Mutating a minibinder against a putative bacterial M4 peptidase

The starting design is a 66-residue minibinder with two helices. Its target is a putative bacterial peptidase of family M4, possibly just one domain of it. Every structure and binding effect described here is computed, and none is measured.

Target sequence: MKKQISLAILALSMATAAQARPMVLDGLEYLPEAKISVEQAQAIAKKAYPGVVVEQALEKKPGGSGLRYSFDVESHHITHEIAIDAKTGAVLQNVRETASDDDGGE

Starting binder sequence: SSLISMIKKEIRQILNPIIQPLYSIKFKTEEEKAKSGGEEAEILQKIIEILEKIAETLLEIYFALA

Folding the sequences together gives this model.
Amino acid sequence: MKKQISLAILALSMATAAQARPMVLDGLEYLPEAKISVEQAQAIAKKAYPGVVVEQALEKKPGGSGLRYSFDVESHHITHEIAIDAKTGAVLQNVRETASDDDGGE
Amino acid sequence: SSLISMIKKEIRQILNPIIQPLYSIKFKTEEEKAKSGGEEAEILQKIIEILEKIAETLLEIYFALA
């Protein structure tokens, strides 16, 4: 009854999580230290900059809890690097990546 | 030979996206356990322990193939 409803919700959540995009996560060794999933962090990142995630990593860096997901999210040939605290879900960074150029970089 | 290296790389590429959802499910199960009590919490705790054991074993394999 109550147990069956909770287990059904958990099973549905597992099915949803299993449909997350099967992308390599650099820094996989830090995943046991995280408190939120890559799927949760990706959803937060896509709210901050709607687009297609083209790269993802889990990193130890100063700021926030010290552990962050980093997503490169691309829309219309513009890429933003979005950092999400892996323990709190806070947006730690949202910056536009400059296209590779050697002369116009100022 | 290069065949063994290719097989290791292919296995790592398969394992990496498999290990991720194991932790996703573990985190969600922990959330559900926090809302639960009694027999439900005990069952969820056993699921958490199984997921953790599987995920850590796969992580060990993943890095052994590096």
């Amino acid at each position: 009854m109550k147990k069956q409803i909770s287990l059904a919700i958990l099973a549905l959540s597992m099915a949803t999580a299993a449909q997350a995009r099967p992308m390599v996560l650099d820094g996989l060794e830090y995943l046991p230290e995280a408190k939120i999933s890559v799927e949760q962090a990706q959803a937060i990142a896509k709210k901050a900059y709607p687009g297609v995630v083209v790269e993802q990593a889990l990193e130890k860096k100063p700021g926030g809890s010290g552990l962050r997901y980093s997503f490169d999210v691309e829309s219309h040939h513009i890429t933003h690097e979005i950092a999400i605290d892996a323990k709190t879900g806070a947006v730690l960074q949202n910056v536009r990546e400059t296209a590779s150029d050697d002369d116009g970089g100022e | 030979s290069s065949l063994i290296s290719m097989i290791k790389k292919e296995i790592r590429q398969i394992l990496n996206p498999i290990i991720q959802p194991l932790y996703s499910i573990k985190f969600k199960t922990e959330e559900e356990k926090a809302k639960s009590g009694g027999e439900e919490a005990e069952i969820l705790q056993k699921i958490i322990e199984i997921l953790e054991k599987i995920a850590e074993t796969l992580l060990e394999i993943y890095f052994a193939l590096a």

Binder helix 1 lies along target Pro22 to Glu39 and also meets the target's N-terminal stretch. Helix 2 touches target Lys3 and Ser6 at one end and target Leu28, Glu29 and Pro32 at the other. Each mutant is made from, and compared with, the best design so far, called the template.

1. Introducing I25M is predicted to lower binding sharply. Binder Ile25, in helix 1, packs against target Met14, whereas the mutant has no reliable bound pose. Both side chains are hydrophobic, so isoleucine's compact, branched shape may be what matters.

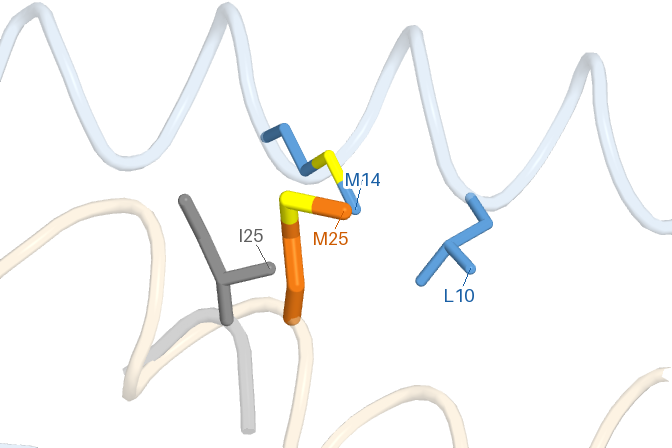
I25M overlaid on the template's pose near target Leu10 and Met14, with the old side chain gray, the new one orange and target residues blue. Dashes in these pictures mark polar contacts in a single prediction; a bond that most other predictions lack is treated as absent in the text.

2. In the Y62G mutant, the binder's predicted hold is much weaker. Tyr62, in helix 2, rests against target Leu28, and with glycine no convincing complex emerges. Glycine removes the ring that covers this leucine and may also loosen the helix.

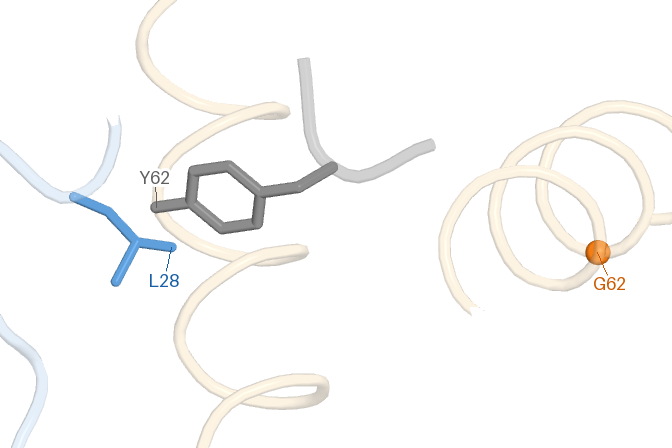
Y62G overlaid on the template's pose beside target Leu28.

3. Carrying K28S, the modelled complex appears about as stable as the template's. Binder Lys28, in helix 1, lies against target Leu10 and Ser13. Serine makes no lasting contact, and binder Thr29 also loses target Leu10, so these contacts seem dispensable. The template keeps its lysine.

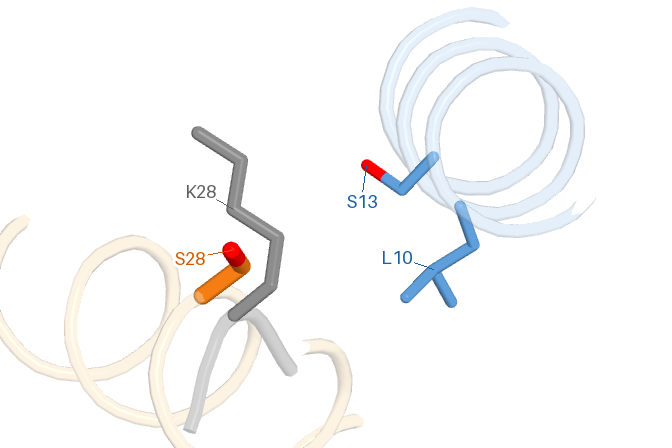
K28S with target Leu10 and Ser13.

4. Applied to this binder, Y23M is predicted to be detrimental. Tyr23, in helix 1, packs against target Leu31 and Pro32, while the mutant's placement is uncertain. Aromatic rings pack well on proline, and flexible methionine probably cannot supply the same flat surface.

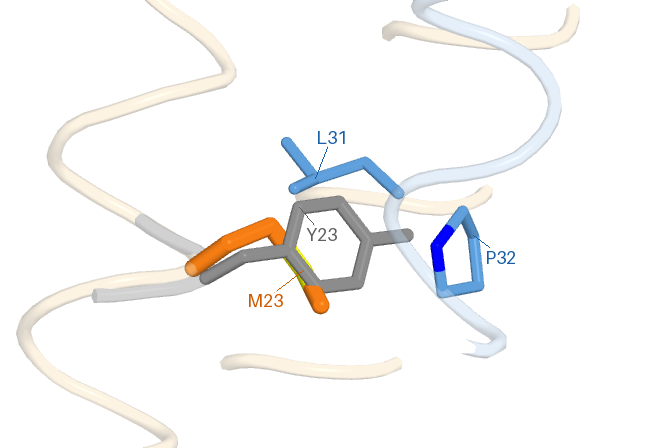
Y23M with target Leu31 and Pro32.

5. Introducing E40Y is expected to reduce binding greatly. Binder Glu40, in helix 2, touches target Lys3 and hydrogen-bonds to target Ser6. With tyrosine there is no dependable pose. The bulky ring may be hard to accommodate, though the contacts cannot establish this.

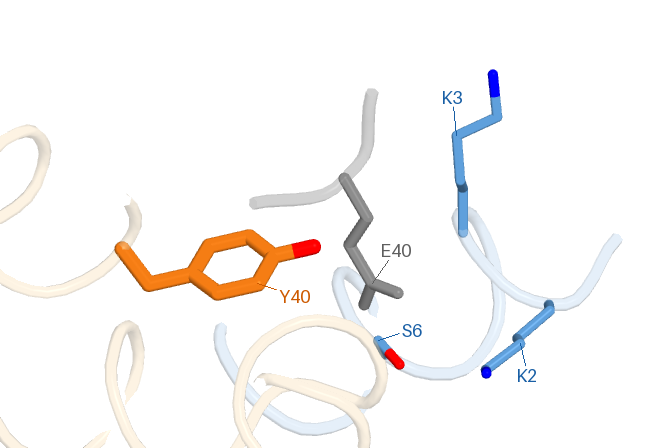
E40Y overlaid on the template's pose near target Lys2, Lys3 and Ser6.

6. In the E32D mutant, the computed hold is weaker. Glu32, in helix 1, only grazes target Ile9, yet the mutant lacks a trustworthy pose. So faint a contact explains little, but aspartate's poorer helix propensity may contribute.

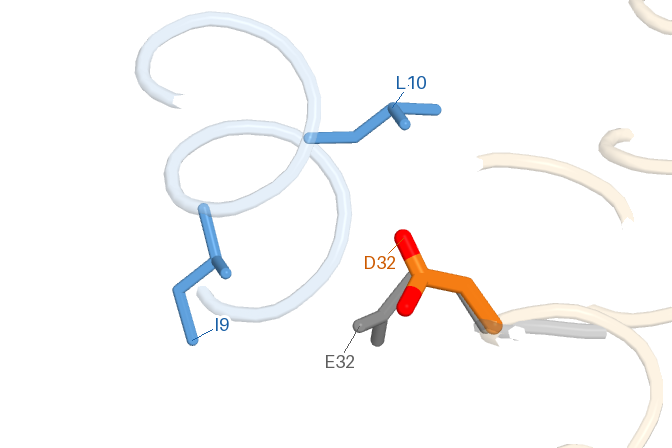
E32D overlaid on the template's pose near target Ile9 and Leu10.

7. Carrying P17W, the predicted complex appears far more stable. Pro17, in helix 1, touches target Pro22. Tryptophan packs against both target Pro22 and Val24 and hydrogen-bonds to the Pro22 backbone. Elsewhere, binder Glu31 gains a hydrogen bond to target Gln40, and binder Glu40 leaves target Lys3. The indole's broad face and NH donor probably suit this loop, and removing proline may steady the helix. This mutant becomes the template.

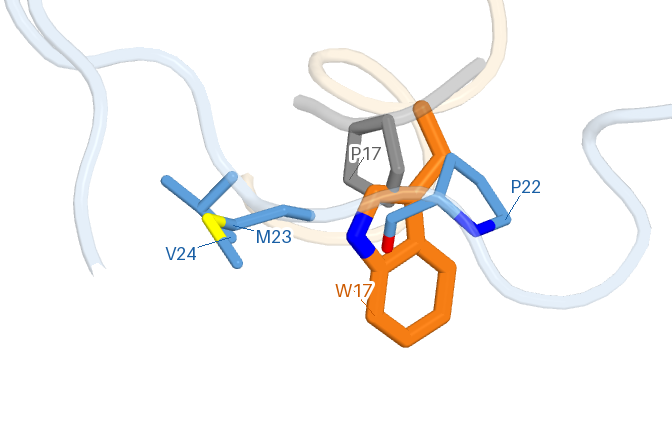
P17W with target Pro22, Met23 and Val24.

8. Q13F is predicted to be detrimental to binding. Gln13, in helix 1, packs against target Val24, and so does phenylalanine. The contacts leave the loss unexplained, but a more hydrophobic side chain is evidently no guarantee of improvement.

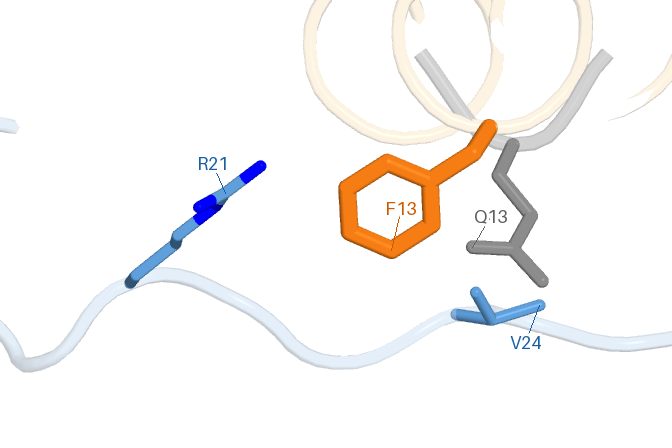
Q13F with target Arg21 and Val24.

9. Introducing T29I should leave predicted binding about the same. In the current template, Thr29 of helix 1 has no persistent target contact, and isoleucine finds none either. The added hydrophobic surface apparently has no partner, and threonine stays.

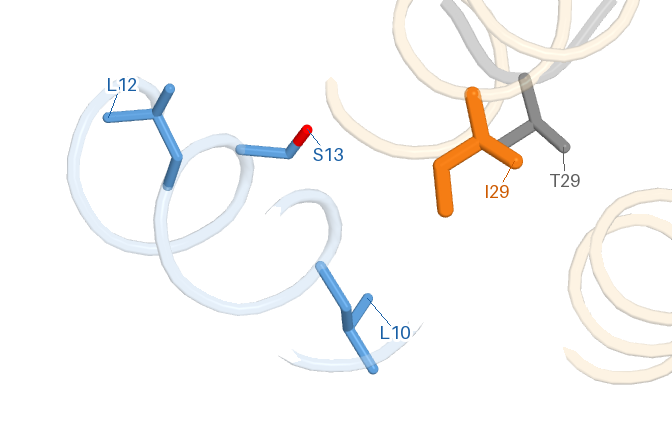
T29I with target Leu10, Leu12 and Ser13.

10. In the F27L mutant, the modelled hold is stronger. Phe27, in helix 1, lies on target Ala34, Lys35, Ile36 and Ser37. Leucine keeps all but Ala34, and binder Glu31 loses its hydrogen bond to target Gln40. A smaller aliphatic side chain may fit this loop more comfortably, even with fewer contacts. F27L joins P17W in the template.

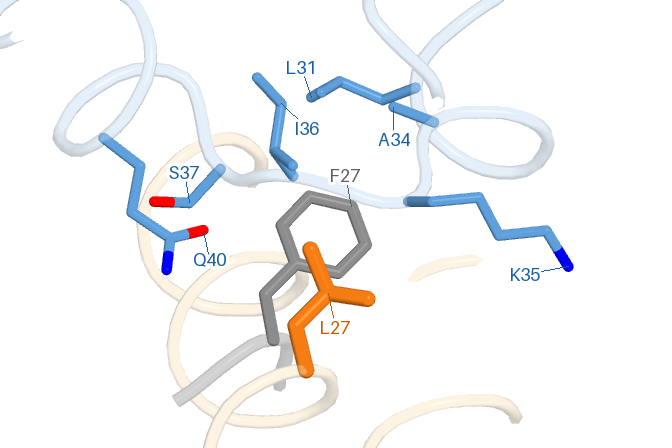
F27L with target Ala34, Lys35, Ile36 and Ser37.

11. Carrying E40L, the computed complex appears about as stable as before. By now binder Glu40 has no steady partner. Leucine reaches target Lys2, and binder Glu31 again bonds to target Gln40, without clear benefit. The contrast with E40Y could reflect side-chain shape or the changed template. Glutamate is retained.

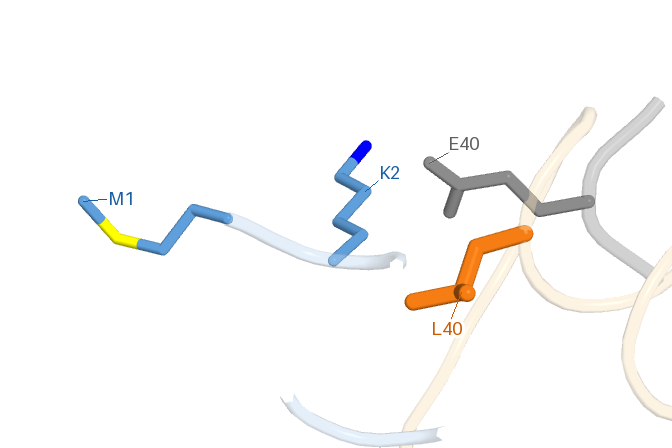
E40L with target Met1 and Lys2.

12. Applied to this template, I19W is predicted to be highly detrimental. Ile19, in helix 1, packs against target Leu28, and the mutant has no credible pose. Binder Asn16, Leu59 and Tyr62 also surround that leucine, so there is probably too little room for an indole.

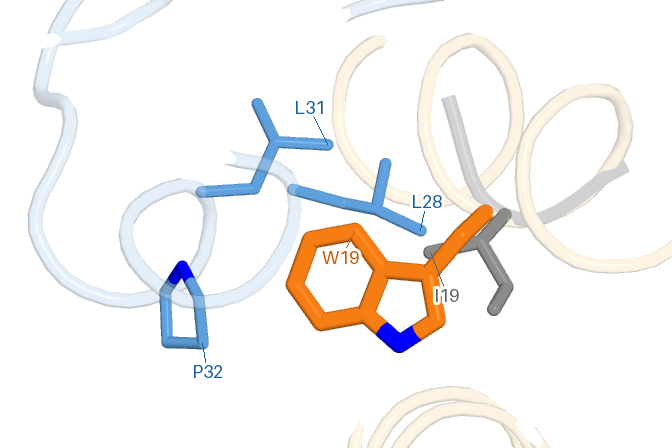
I19W overlaid on the template's pose near target Leu28, Leu31 and Pro32.

13. Introducing S24E is expected to lower binding steeply. Ser24, in helix 1, hydrogen-bonds to target Glu39. The new glutamate touches target Ser37 and Glu39, but trades that bond for closely spaced negative charges, the likely cause of the loss. Renewed contacts of binder Thr29 with target Leu10 and binder Glu40 with target Lys3 do not compensate.

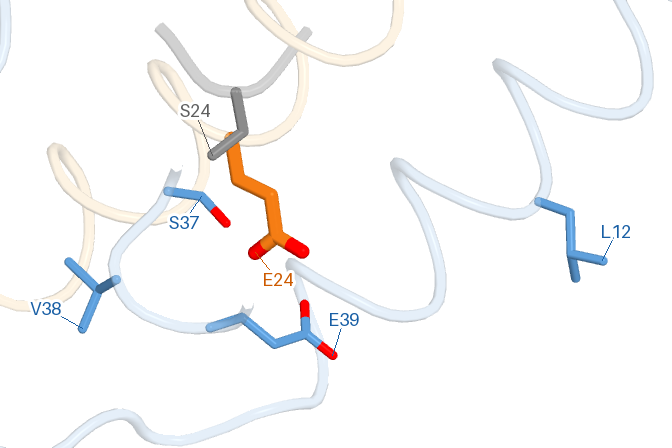
S24E with target Ser37, Val38 and Glu39.

14. In the L44F mutant, the predicted hold is essentially unchanged. Leu44, in helix 2, makes no regular target contact, and phenylalanine merely brushes target Ser6. A ring presumably gains little from a small polar neighbor. The template keeps leucine.

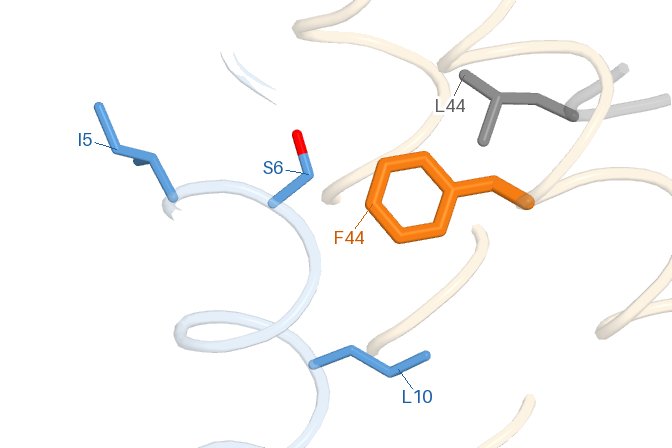
L44F with target Ile5, Ser6 and Leu10.

15. Carrying I43D, the modelled complex appears roughly as stable as the template's. Ile43, in helix 2, has no lasting target partner, whereas aspartate forms a salt bridge with target Lys3. Exposed ion pairs often yield little because water competes for both charges, which may apply here. The mutation is not kept.

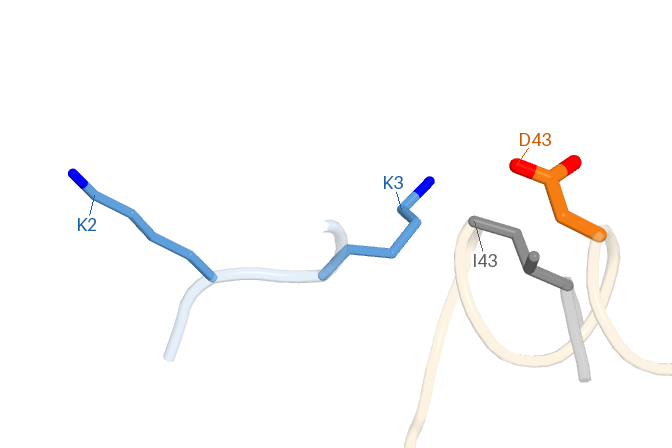
I43D with target Lys2 and Lys3.

16. N16G is predicted to be strongly detrimental. Asn16, in helix 1, packs against target Val24 and Leu28 and hydrogen-bonds to the backbone of target Leu25. Glycine loses the bond and scarcely reaches Val24 or Leu28. Binder Ile19 also loses target Leu28, while binder Gln20 shifts its backbone bond from target Met23 to Leu25 and its packing from Leu25 to Val38. Although binder Glu31 regains target Gln40, the rearrangement suggests that asparagine holds this region in register.

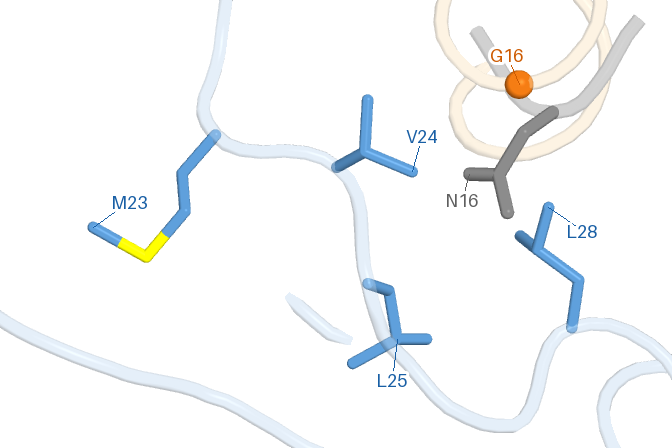
N16G with target Met23, Val24, Leu25 and Leu28.

17. Introducing I25D is expected to weaken binding severely. Binder Ile25 has no steady target contact in this template, yet aspartate leaves no well-defined pose. Direct contacts do not explain this. Since methionine also fares badly, isoleucine may support the binder's own packing or the shape it presents.

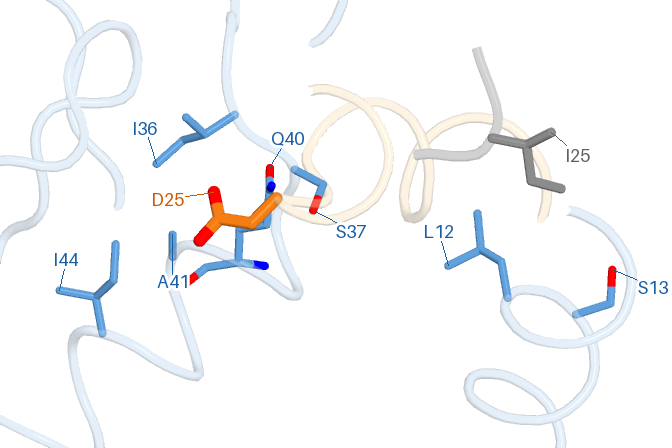
I25D overlaid on the template's pose near target Leu12, Ser13, Ile36 and Gln40.

18. In the F63L mutant, the computed hold is stronger. Phe63, in helix 2, packs against target Glu29. Leucine preserves that contact, and binder Leu59 now reaches Glu29 too. The smaller side chain may let the helix settle closer. This mutation is carried forward.

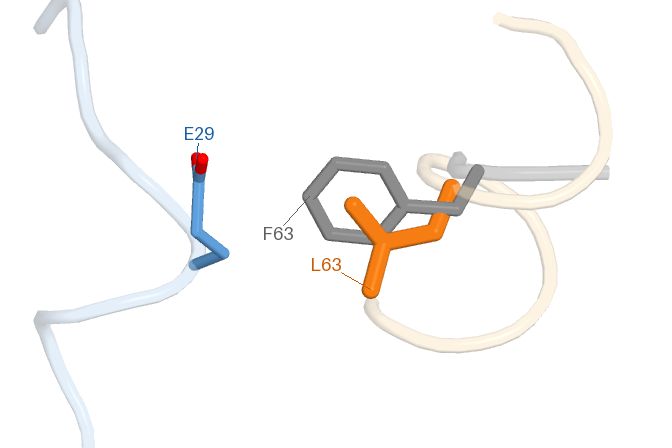
F63L with target Glu29.

The best design combines P17W, F27L and F63L. It is predicted to bind far better than the starting design, with a confidently modelled interface.

Final binder sequence: SSLISMIKKEIRQILNWIIQPLYSIKLKTEEEKAKSGGEEAEILQKIIEILEKIAETLLEIYLALA

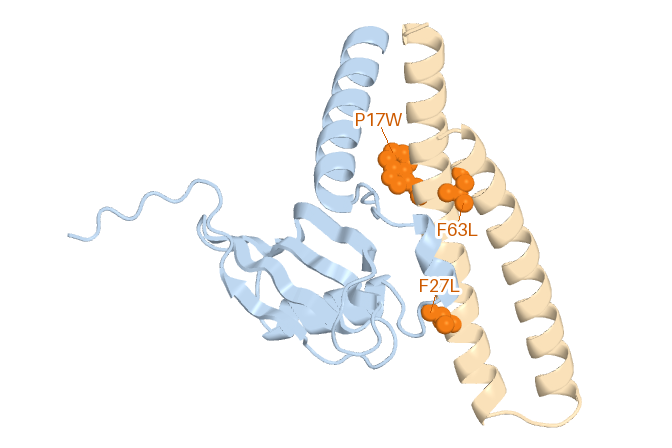
The final complex, with the target pale blue, the binder pale orange and side chains that differ from the start shown as orange spheres.

What does this target want? The predictions favor a binder that covers target Pro22 to Gln40, while contacts gained or lost near the target's N-terminus often matter little. Along the Pro22 to Leu25 loop, they favor backbone hydrogen bonds from binder Asn16 and Trp17, accompanied by one from the unmutated Gln20. Target Leu28, Leu31 and Pro32 call for fitted hydrophobic packing, with compact Ile19 and aromatic Tyr23 and Tyr62, alongside binder Leu59. Leucine is preferred to phenylalanine at binder positions 27 and 63. Target Glu39 suits a small hydrogen-bond donor such as binder Ser24, and target Gln40 pairs with binder Glu31, though only in some designs.

The predictions argue against glycine at binder positions 16 and 62, bulky rings at 13, 19 and 40, methionine at 23, and negative charge at 24. They also favor keeping binder Ile25 and Glu32, which seem to matter more than their contacts suggest.